# A nanobody against a bacterial SUF system NifU family protein

The target was a bacterial SUF system NifU family Fe-S cluster assembly protein, and the binder a 114-residue nanobody. All structures and binding outcomes described here were predicted by computation, not measured.

Target sequence: MTDLYQQTIVDHARRPRNFGPLPGANRSAEGTNPLCGDELILRLRLGDRIEAVAFEGAGCAVCLASASMMTLAVKDCSASEAARLMQRVRELVAGGNGANLGELESLKGVARYPARRKCALLAWRALEAALAGETTKVSTEL

Starting nanobody: QVQLQESGGGLVQAGGSLRLSCAASGSISRMNAMGWYRQAPGKQREFVAISLPGFDLYAGSVKGRFTISRDNAKNTVYLQMNSLEPEDTAVYYCNVLKGRTDYWGQGTQVTVSA

In silico complex, binder last:
């Protein structure tokens, strides 16, 4: 079980999904985690729902894997669905129950490592800002 | 199923305030997201504010001016809209997310005159 979670993190970090620019994006947000040196840019095409999503960035395996899995999970979500998912991931990485989160369940192990929680949450902080239409760079240290 | 009824819309001058209400009937819990979206003429519907326990999300264009709140005993969500601008003119829709299904009210018109 733990070995399968590690394999999921490694897979998404090595082969991030939806990695690259996003033509036609109407929302974007940048995020940093200064303690780990993680940096990412998230782009969305947001209509009634999240029609497309992509990210670019550099960072630790947990940061990249979390962003990769996030882009798969939020595609075709309404803002309300994305907000609910953000809440559930925050609970998971804080040690709460993560039932029915699919591959995102692989992030459960970061609960024991406070610094890794920030790596896991950076993409979700960027998503919150992008959905809101804010252009301010987000940071795990503010 | 969930049925939603908005009220509180109307005509107001720029700088004014309105309070929208939305009563939900049917089976919902405090863990279901409730919120407000709006659609101006010729534009896509956009979220305005979404409330979850301990977590509220606002569109940047309304942050600091609008406040979402809930009364879970009445299954009612509110939107206090202050410092209204003509750009806030839209049909405002109440929303409840139950499972993966978004439920919508019929909408209430808010018109902000210059």
């Amino acid at each position: 079980m733990t070995d399968l979670y590690q394999q999921t993190i490694v897979d998404h970090a090595r082969r991030p999904r939806n990695f690259g620019p996003l033509p036609g994006a109407n929302r974007s947000a940048e995020g940093t985690n200064p303690l780990c040196g993680d940096e990412l840019i998230l782009r969305l095409r947001l209509g009634d729902r999240i029609e497309a999503v992509a990210f670019e960035g550099a960072g630790c395996a947990v940061c990249l894997a979390s962003a990769s899995m996030m882009t798969l999970a939020v595609k075709d979500c309404s803002a309300s669905e994305a907000a609910r998912l953000m809440q559930r991931v925050r609970e998971l990485v804080a040690g709460g129950n993560g039932a029915n989160l699919g591959e995102l369940e692989s992030l459960k192990g970061v609960a024991r490592y406070p610094a890794r929680r920030k790596c896991a949450l950076l993409a979700w902080r960027a998503l919150e800002a992008a959905l809101a239409g804010e252009t301010t760079k987000v940071s795990t240290e503010l | 199923q969930v049925q939603l009824q908005e009220s509180g819309g109307g005509l107001v001058q720029a700088g004014g305030s309105l309070r929208l209400s939305c009563a939900a009937s049917g089976s919902i819990s405090r863990m279901n997201a409730m919120g407000w979206y709006r659609q101006a003429p010729g534009k896509q519907r956009e979220f305005v504010a979404i409330s979850l326990p301990g977590f509220d999300l606002y569109a940047g264009s309304v942050k600091g001016r609008f406040t979402i709140s809930r009364d879970n005993a009445k299954n009612t969500v509110y939107l206090q809209m202050n410092s209204l601008e003509p750009e806030d003119t839209a049909v405002y829709y109440c929303n409840v997310l139950k499972g993966r299904t978004d439920y919508w009210g019929q909408g209430t018109q808010v018109t902000v005159s210059a």

Residues are numbered sequentially along each chain, without an antibody numbering scheme.

The starting design lay along the target helix that includes Ala79 to Arg90, with CDR2 against its middle and CDR3 near its beginning. Framework Tyr37 hydrogen-bonded to target Ser80, while framework Phe47 covered target Ala79, Leu131 and Ala132. At the edges, binder Arg45, Lys63, Arg100 and Asp102 formed salt bridges with target Asp48, Glu134, Glu81 and Arg49, respectively. Each substitution was made in the binder, on the running best.

## Arginine in place of Phe55

Phe55, in CDR2, rested against target Ala83, Arg90 and Glu128. Predicted binding was far weaker with arginine, and the nanobody could not be placed reliably. Arginine probably lost the ring's nonpolar contact while bringing positive charge near target Arg90.

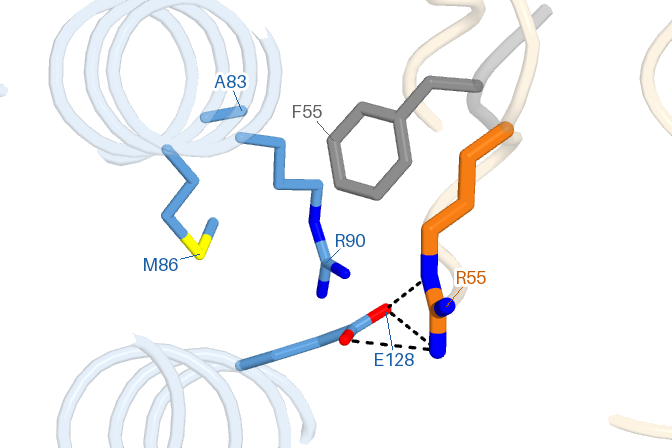
Arginine (orange) in place of Phe55 (gray), with target Ala83, Met86, Arg90 and Glu128 (blue). Here and below, any dashes link polar atoms that lie close in one sampled model; some don't hold up in repeat predictions, and the text doesn't count them.

## Valine in place of Ile50

Ile50, in CDR2, touched target Ala79 and Ser80. The valine design scored far below the running best. Only Ser80 remained in reach, and contacts from binder Phe47, Arg100 and Asp102 were also lost. Removing one carbon apparently loosened the fit over these small target residues.

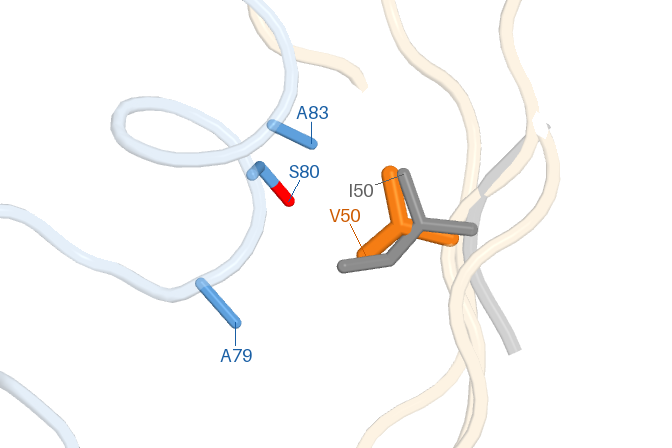
Valine in place of Ile50, with target Ala79, Ser80 and Ala83.

## Methionine in place of Leu57

Leu57, in CDR2, met only target Glu128. Methionine was predicted to boost binding, and this design became the running best. Met57 added target Ala83 and Met86, while binder Ile50 gained Ala83. The longer, flexible side chain probably reached nonpolar surface that leucine could not.

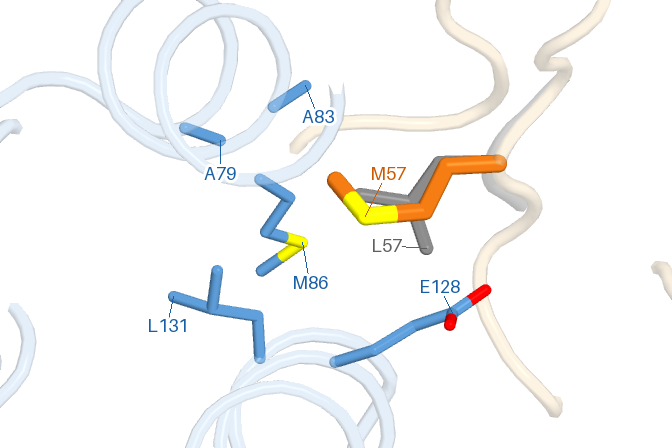
Methionine in place of Leu57, with target Ala79, Ala83, Met86, Glu128 and Leu131.

## Valine in place of Leu97

Leu97, in CDR3, lay against target Ser80 and Glu81. The valine design was expected to be a much weaker binder. No dependable binding geometry emerged. Valine is shorter and branches nearer the backbone, which may have spoiled the fit against the helix.

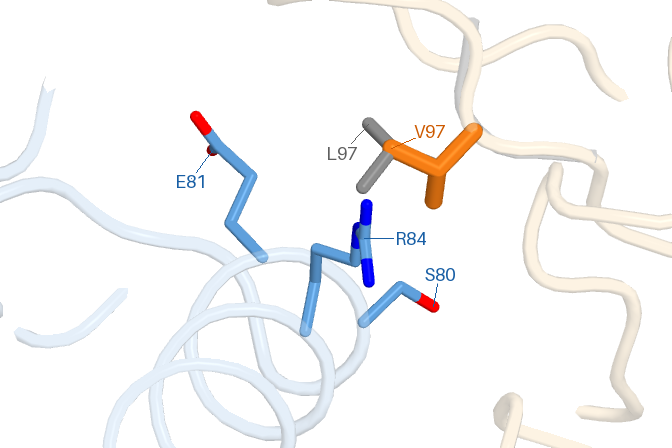
Valine in place of Leu97, overlaid on the earlier pose, with target Ser80, Glu81 and Arg84.

## Aspartate in place of Pro53

Pro53, in CDR2, hydrogen-bonded through its backbone to target Gln87. Aspartate was computed to be unfavorable. That bond survived, but binder Phe55 lost its contact with target Met86. Proline's restricted backbone may have helped position the loop.

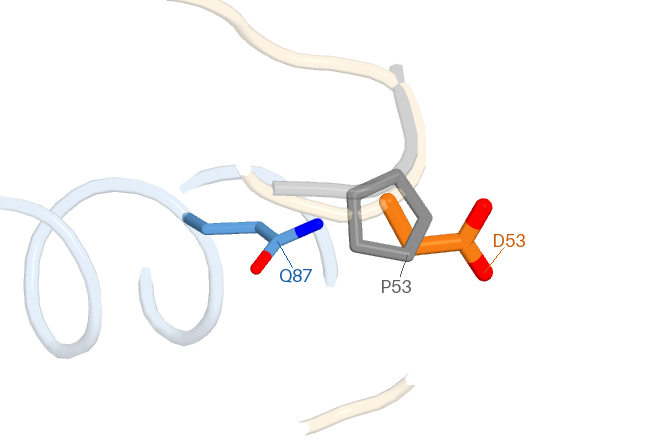
Aspartate in place of Pro53, with target Gln87.

## Alanine in place of Pro53

Alanine offered a small, uncharged replacement for the same proline beside target Gln87. Predicted binding was weaker than for the running best. Again the backbone bond remained and binder Phe55 left target Met86, suggesting that loss of the proline ring mattered more than added charge.

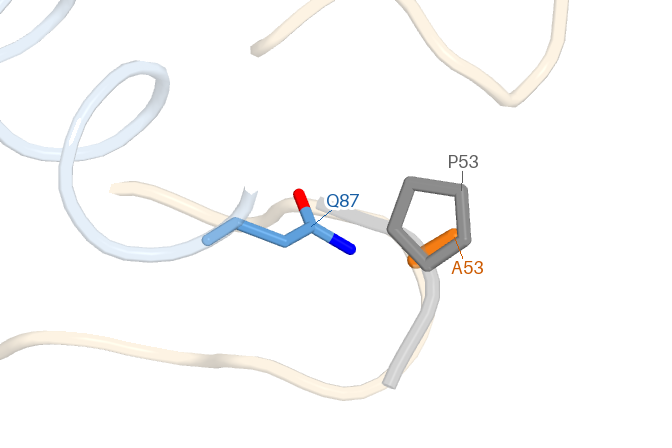
Alanine in place of Pro53, with target Gln87.

## Lysine in place of Tyr58

Tyr58, in CDR2, only grazed target Ala132. The lysine design scored below the running best. Lys58 remained peripheral; binder Met57 gained target Ala79 and Leu131, while binder Ile50 lost Ala83. These mixed shifts did not clearly explain the result.

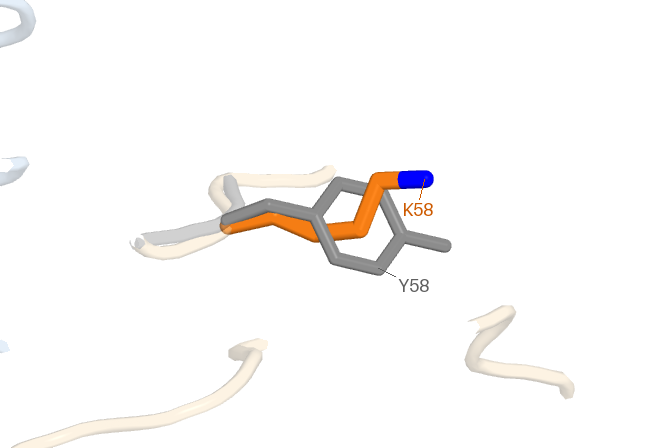
Lysine in place of Tyr58, with no target residue close enough to be drawn.

## Glutamine in place of Pro53

Glutamine put a longer, neutral polar side chain on the position whose backbone bonded to target Gln87. It was predicted to diminish binding sharply. The bond persisted, but binder Phe55 lost target Glu128. Loop shape was again a plausible cause, although the contacts did not explain the larger penalty.

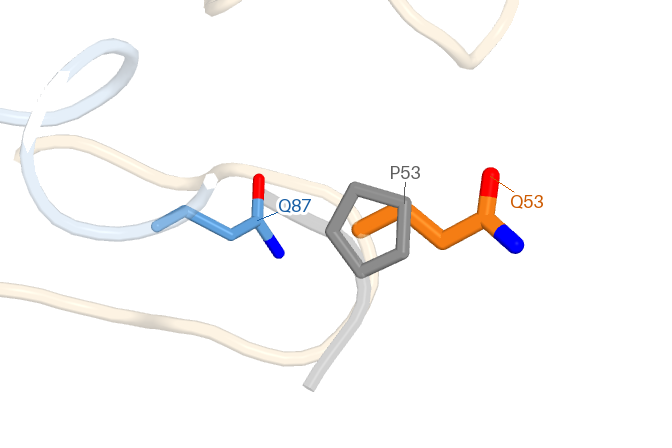
Glutamine in place of Pro53, with target Gln87.

## Leucine in place of Gly54

Gly54, in CDR2, made only glancing contact with target Arg90. Predicted binding was stronger with leucine, which joined Met57 in the running best. Leu54 lay against target Gln87 and Glu91, and the backbone hydrogen bond to Gln87 passed from binder Pro53 to Leu54. Binder Leu97 gained target Arg84, while Phe55 lost target Glu128. Leucine probably helped by covering the aliphatic stems of two polar side chains.

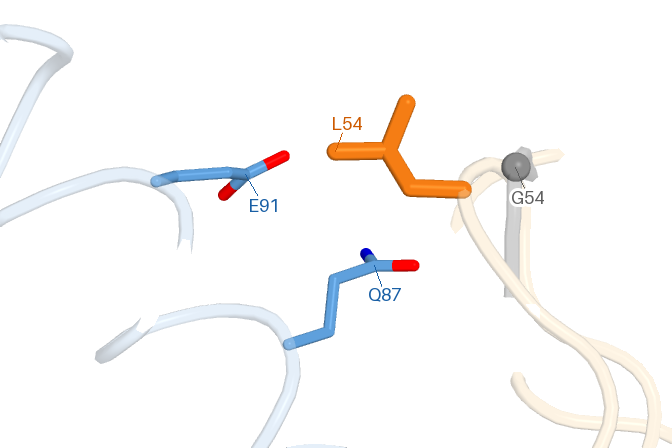
Leucine in place of Gly54, with target Gln87 and Glu91.

## Aspartate in place of Met31

Met31, in CDR1, had no persistent contact with the target. The substitution was computed to be unfavorable. Asp31 found no steady partner either, and binder Asp102 lost its hydrogen bond to target Ser78. Any link between these changes was unclear.

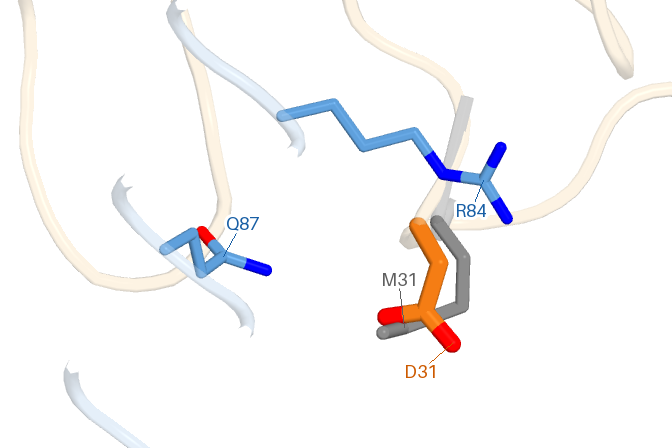
Aspartate in place of Met31, with target Arg84 and Gln87.

## Alanine in place of Asn95

Asn95, at the base of CDR3, hydrogen-bonded to target Ser80. With alanine, the nanobody was expected to be a far weaker binder. Its placement became uncertain. Alanine has no side-chain donor or acceptor, so it probably left the serine short of an important partner.

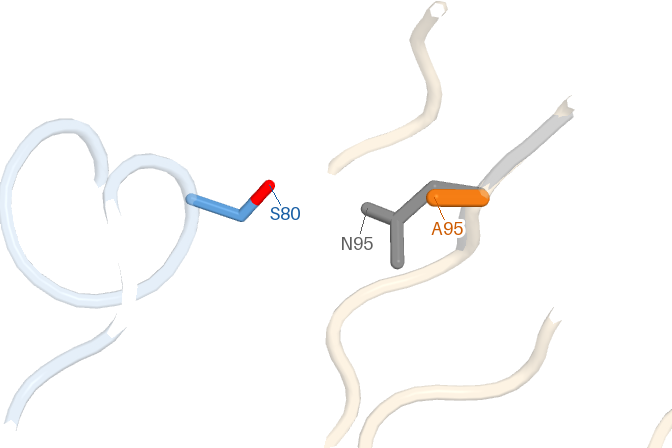
Alanine in place of Asn95, overlaid on the earlier pose, with target Ser80.

## Glycine in place of Leu52

Leu52, in CDR2, sat against target Ala83 and Arg84. Glycine was predicted to diminish binding greatly. The complex had no well-defined arrangement. Removing the side chain probably opened a gap over the helix and may have loosened the loop.

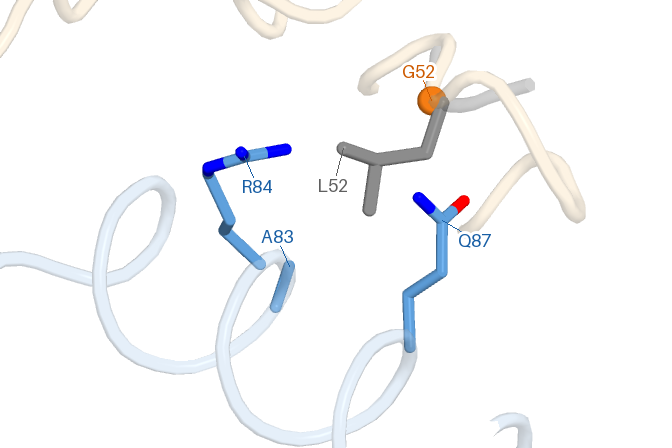
Glycine in place of Leu52, overlaid on the earlier pose, with target Ala83, Arg84 and Gln87.

## Phenylalanine in place of Ala59

Ala59, at the end of CDR2, just brushed target Ala132. The phenylalanine design scored far below the running best. The ring made fuller contact with Ala132, but binder Leu97 lost target Arg84. Bulk at one edge may have disturbed the fit across the interface.

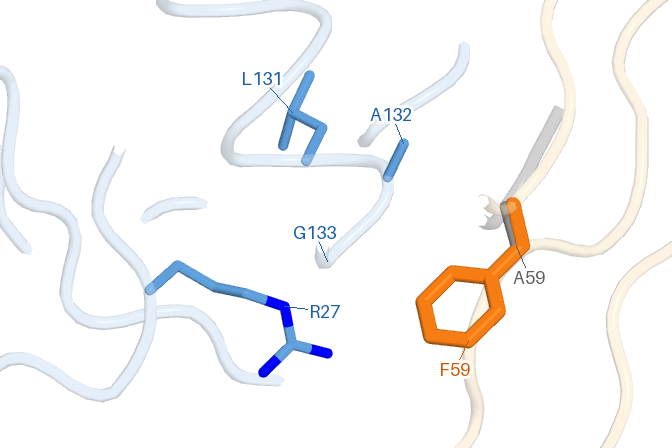
Phenylalanine in place of Ala59, with target Arg27, Leu131, Ala132 and Gly133.

## Tyrosine in place of Phe55

Phe55 now contacted target Ala83, Met86, Gln87 and Arg90. Tyrosine was computed to be highly unfavorable. As with arginine, no reliable pose was found. Both replacements are longer and have polar tips, suggesting a snug site suited to a wholly nonpolar ring.

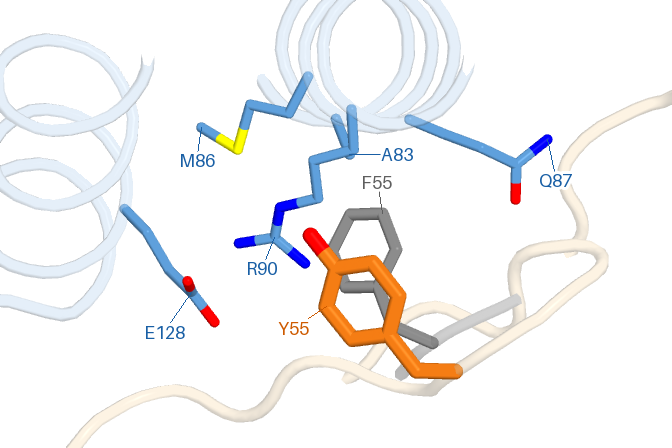
Tyrosine in place of Phe55, overlaid on the earlier pose, with target Ala83, Met86, Gln87, Arg90 and Glu128.

## Asparagine in place of Leu97

Leu97 by now touched target Ser80, Glu81 and Arg84. The asparagine design was expected to be a stronger binder and became the running best. Asn97 kept those contacts and hydrogen-bonded to Arg84, which also gained contact with binder Ala33. Unlike valine, asparagine branches at the same atom as leucine, so it probably preserved the fit while suiting the polar surroundings.

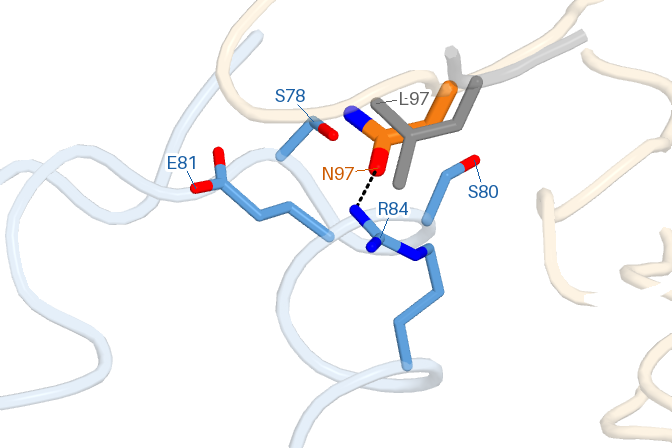
Asparagine in place of Leu97, with target Ser78, Ser80, Glu81 and Arg84.

## Serine in place of Ile50

Ile50 now covered target Ala79, Ser80 and Ala83. Predicted binding was much weaker with serine. Ser50 held no lasting contact, and binder Phe47 lost target Leu131 and Ala132. Together with valine, this suggested that isoleucine's full nonpolar bulk supported the neighboring contacts.

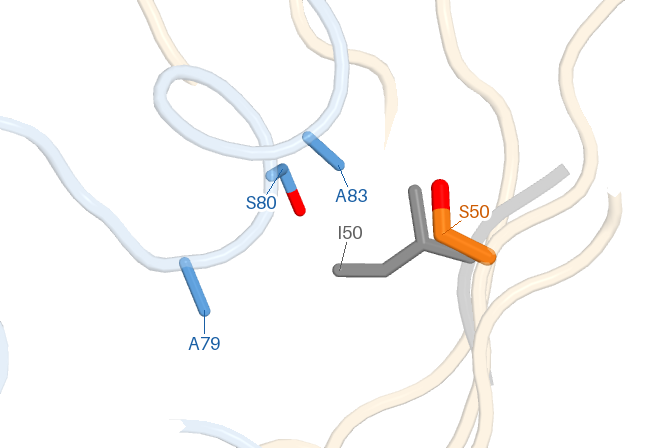
Serine in place of Ile50, with target Ala79, Ser80 and Ala83.

## Phenylalanine in place of Leu52

Leu52 now touched target Ala83, Arg84 and Gln87. The phenylalanine design scored far below the running best. The ring kept Ala83 and Gln87 but lost Arg84, and binder Ala33, Ile50 and Pro53 also lost target contacts. Since glycine was also unfavorable, the site appeared to require a side chain close to leucine's size and shape.

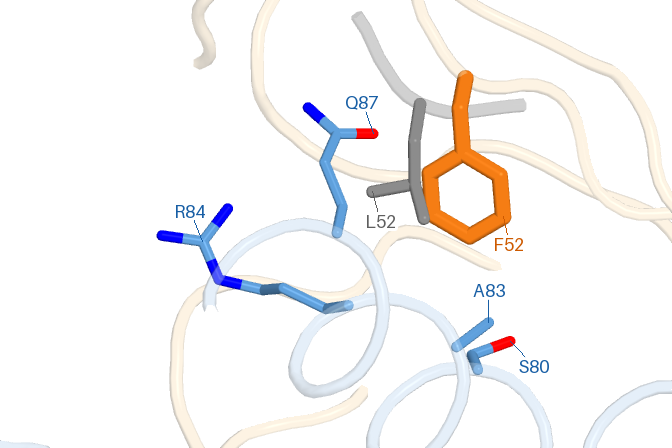
Phenylalanine in place of Leu52, with target Ser80, Ala83, Arg84 and Gln87.

## The final design

The best design overall carried methionine in place of Leu57, leucine in place of Gly54 and asparagine in place of Leu97. Its predicted binding was far stronger than that of the starting design, and its interface was modelled with confidence.

Final nanobody: QVQLQESGGGLVQAGGSLRLSCAASGSISRMNAMGWYRQAPGKQREFVAISLPLFDMYAGSVKGRFTISRDNAKNTVYLQMNSLEPEDTAVYYCNVNKGRTDYWGQGTQVTVSA

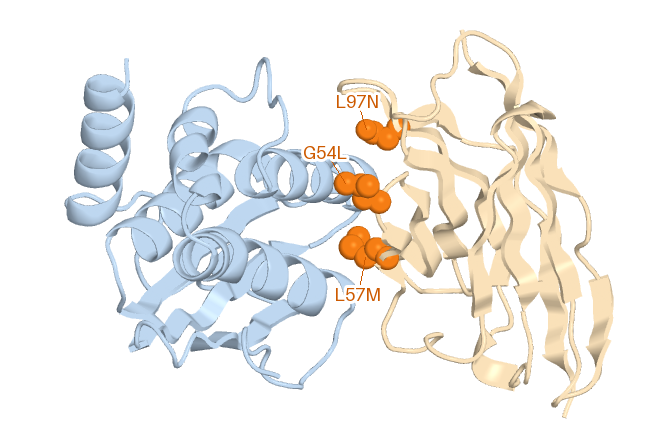
The final complex, with the target pale blue, the binder pale orange and the side chains that differ from the start as orange spheres.

## What this target wants from a binder

The predictions favored closely fitted nonpolar side chains along the target helix: binder Ile50 over Ala79, Ser80 and Ala83; Leu52 over Ala83, Arg84 and Gln87; and Phe55 between Ala83 and Arg90. They also favored extending this cover, with binder Met57 reaching target Met86 and Leu54 reaching target Glu91, while Pro53 probably maintained the loop's shape.

Near the beginning of the helix, they favored small amides, with binder Asn95 bonding to target Ser80 and Asn97 to target Arg84. Framework Tyr37 and Phe47 and the salt bridges from binder Lys63, Arg100 and Asp102 remained in the final interface, but these positions were never varied.

The predictions argued most strongly against shrinking binder positions 50 and 52, putting phenylalanine at 52 or 59, adding a polar tip at 55, removing the amide at 95, or using valine at 97. Every tested replacement of Pro53 was also disfavored, as were the charges introduced at 31 and 58.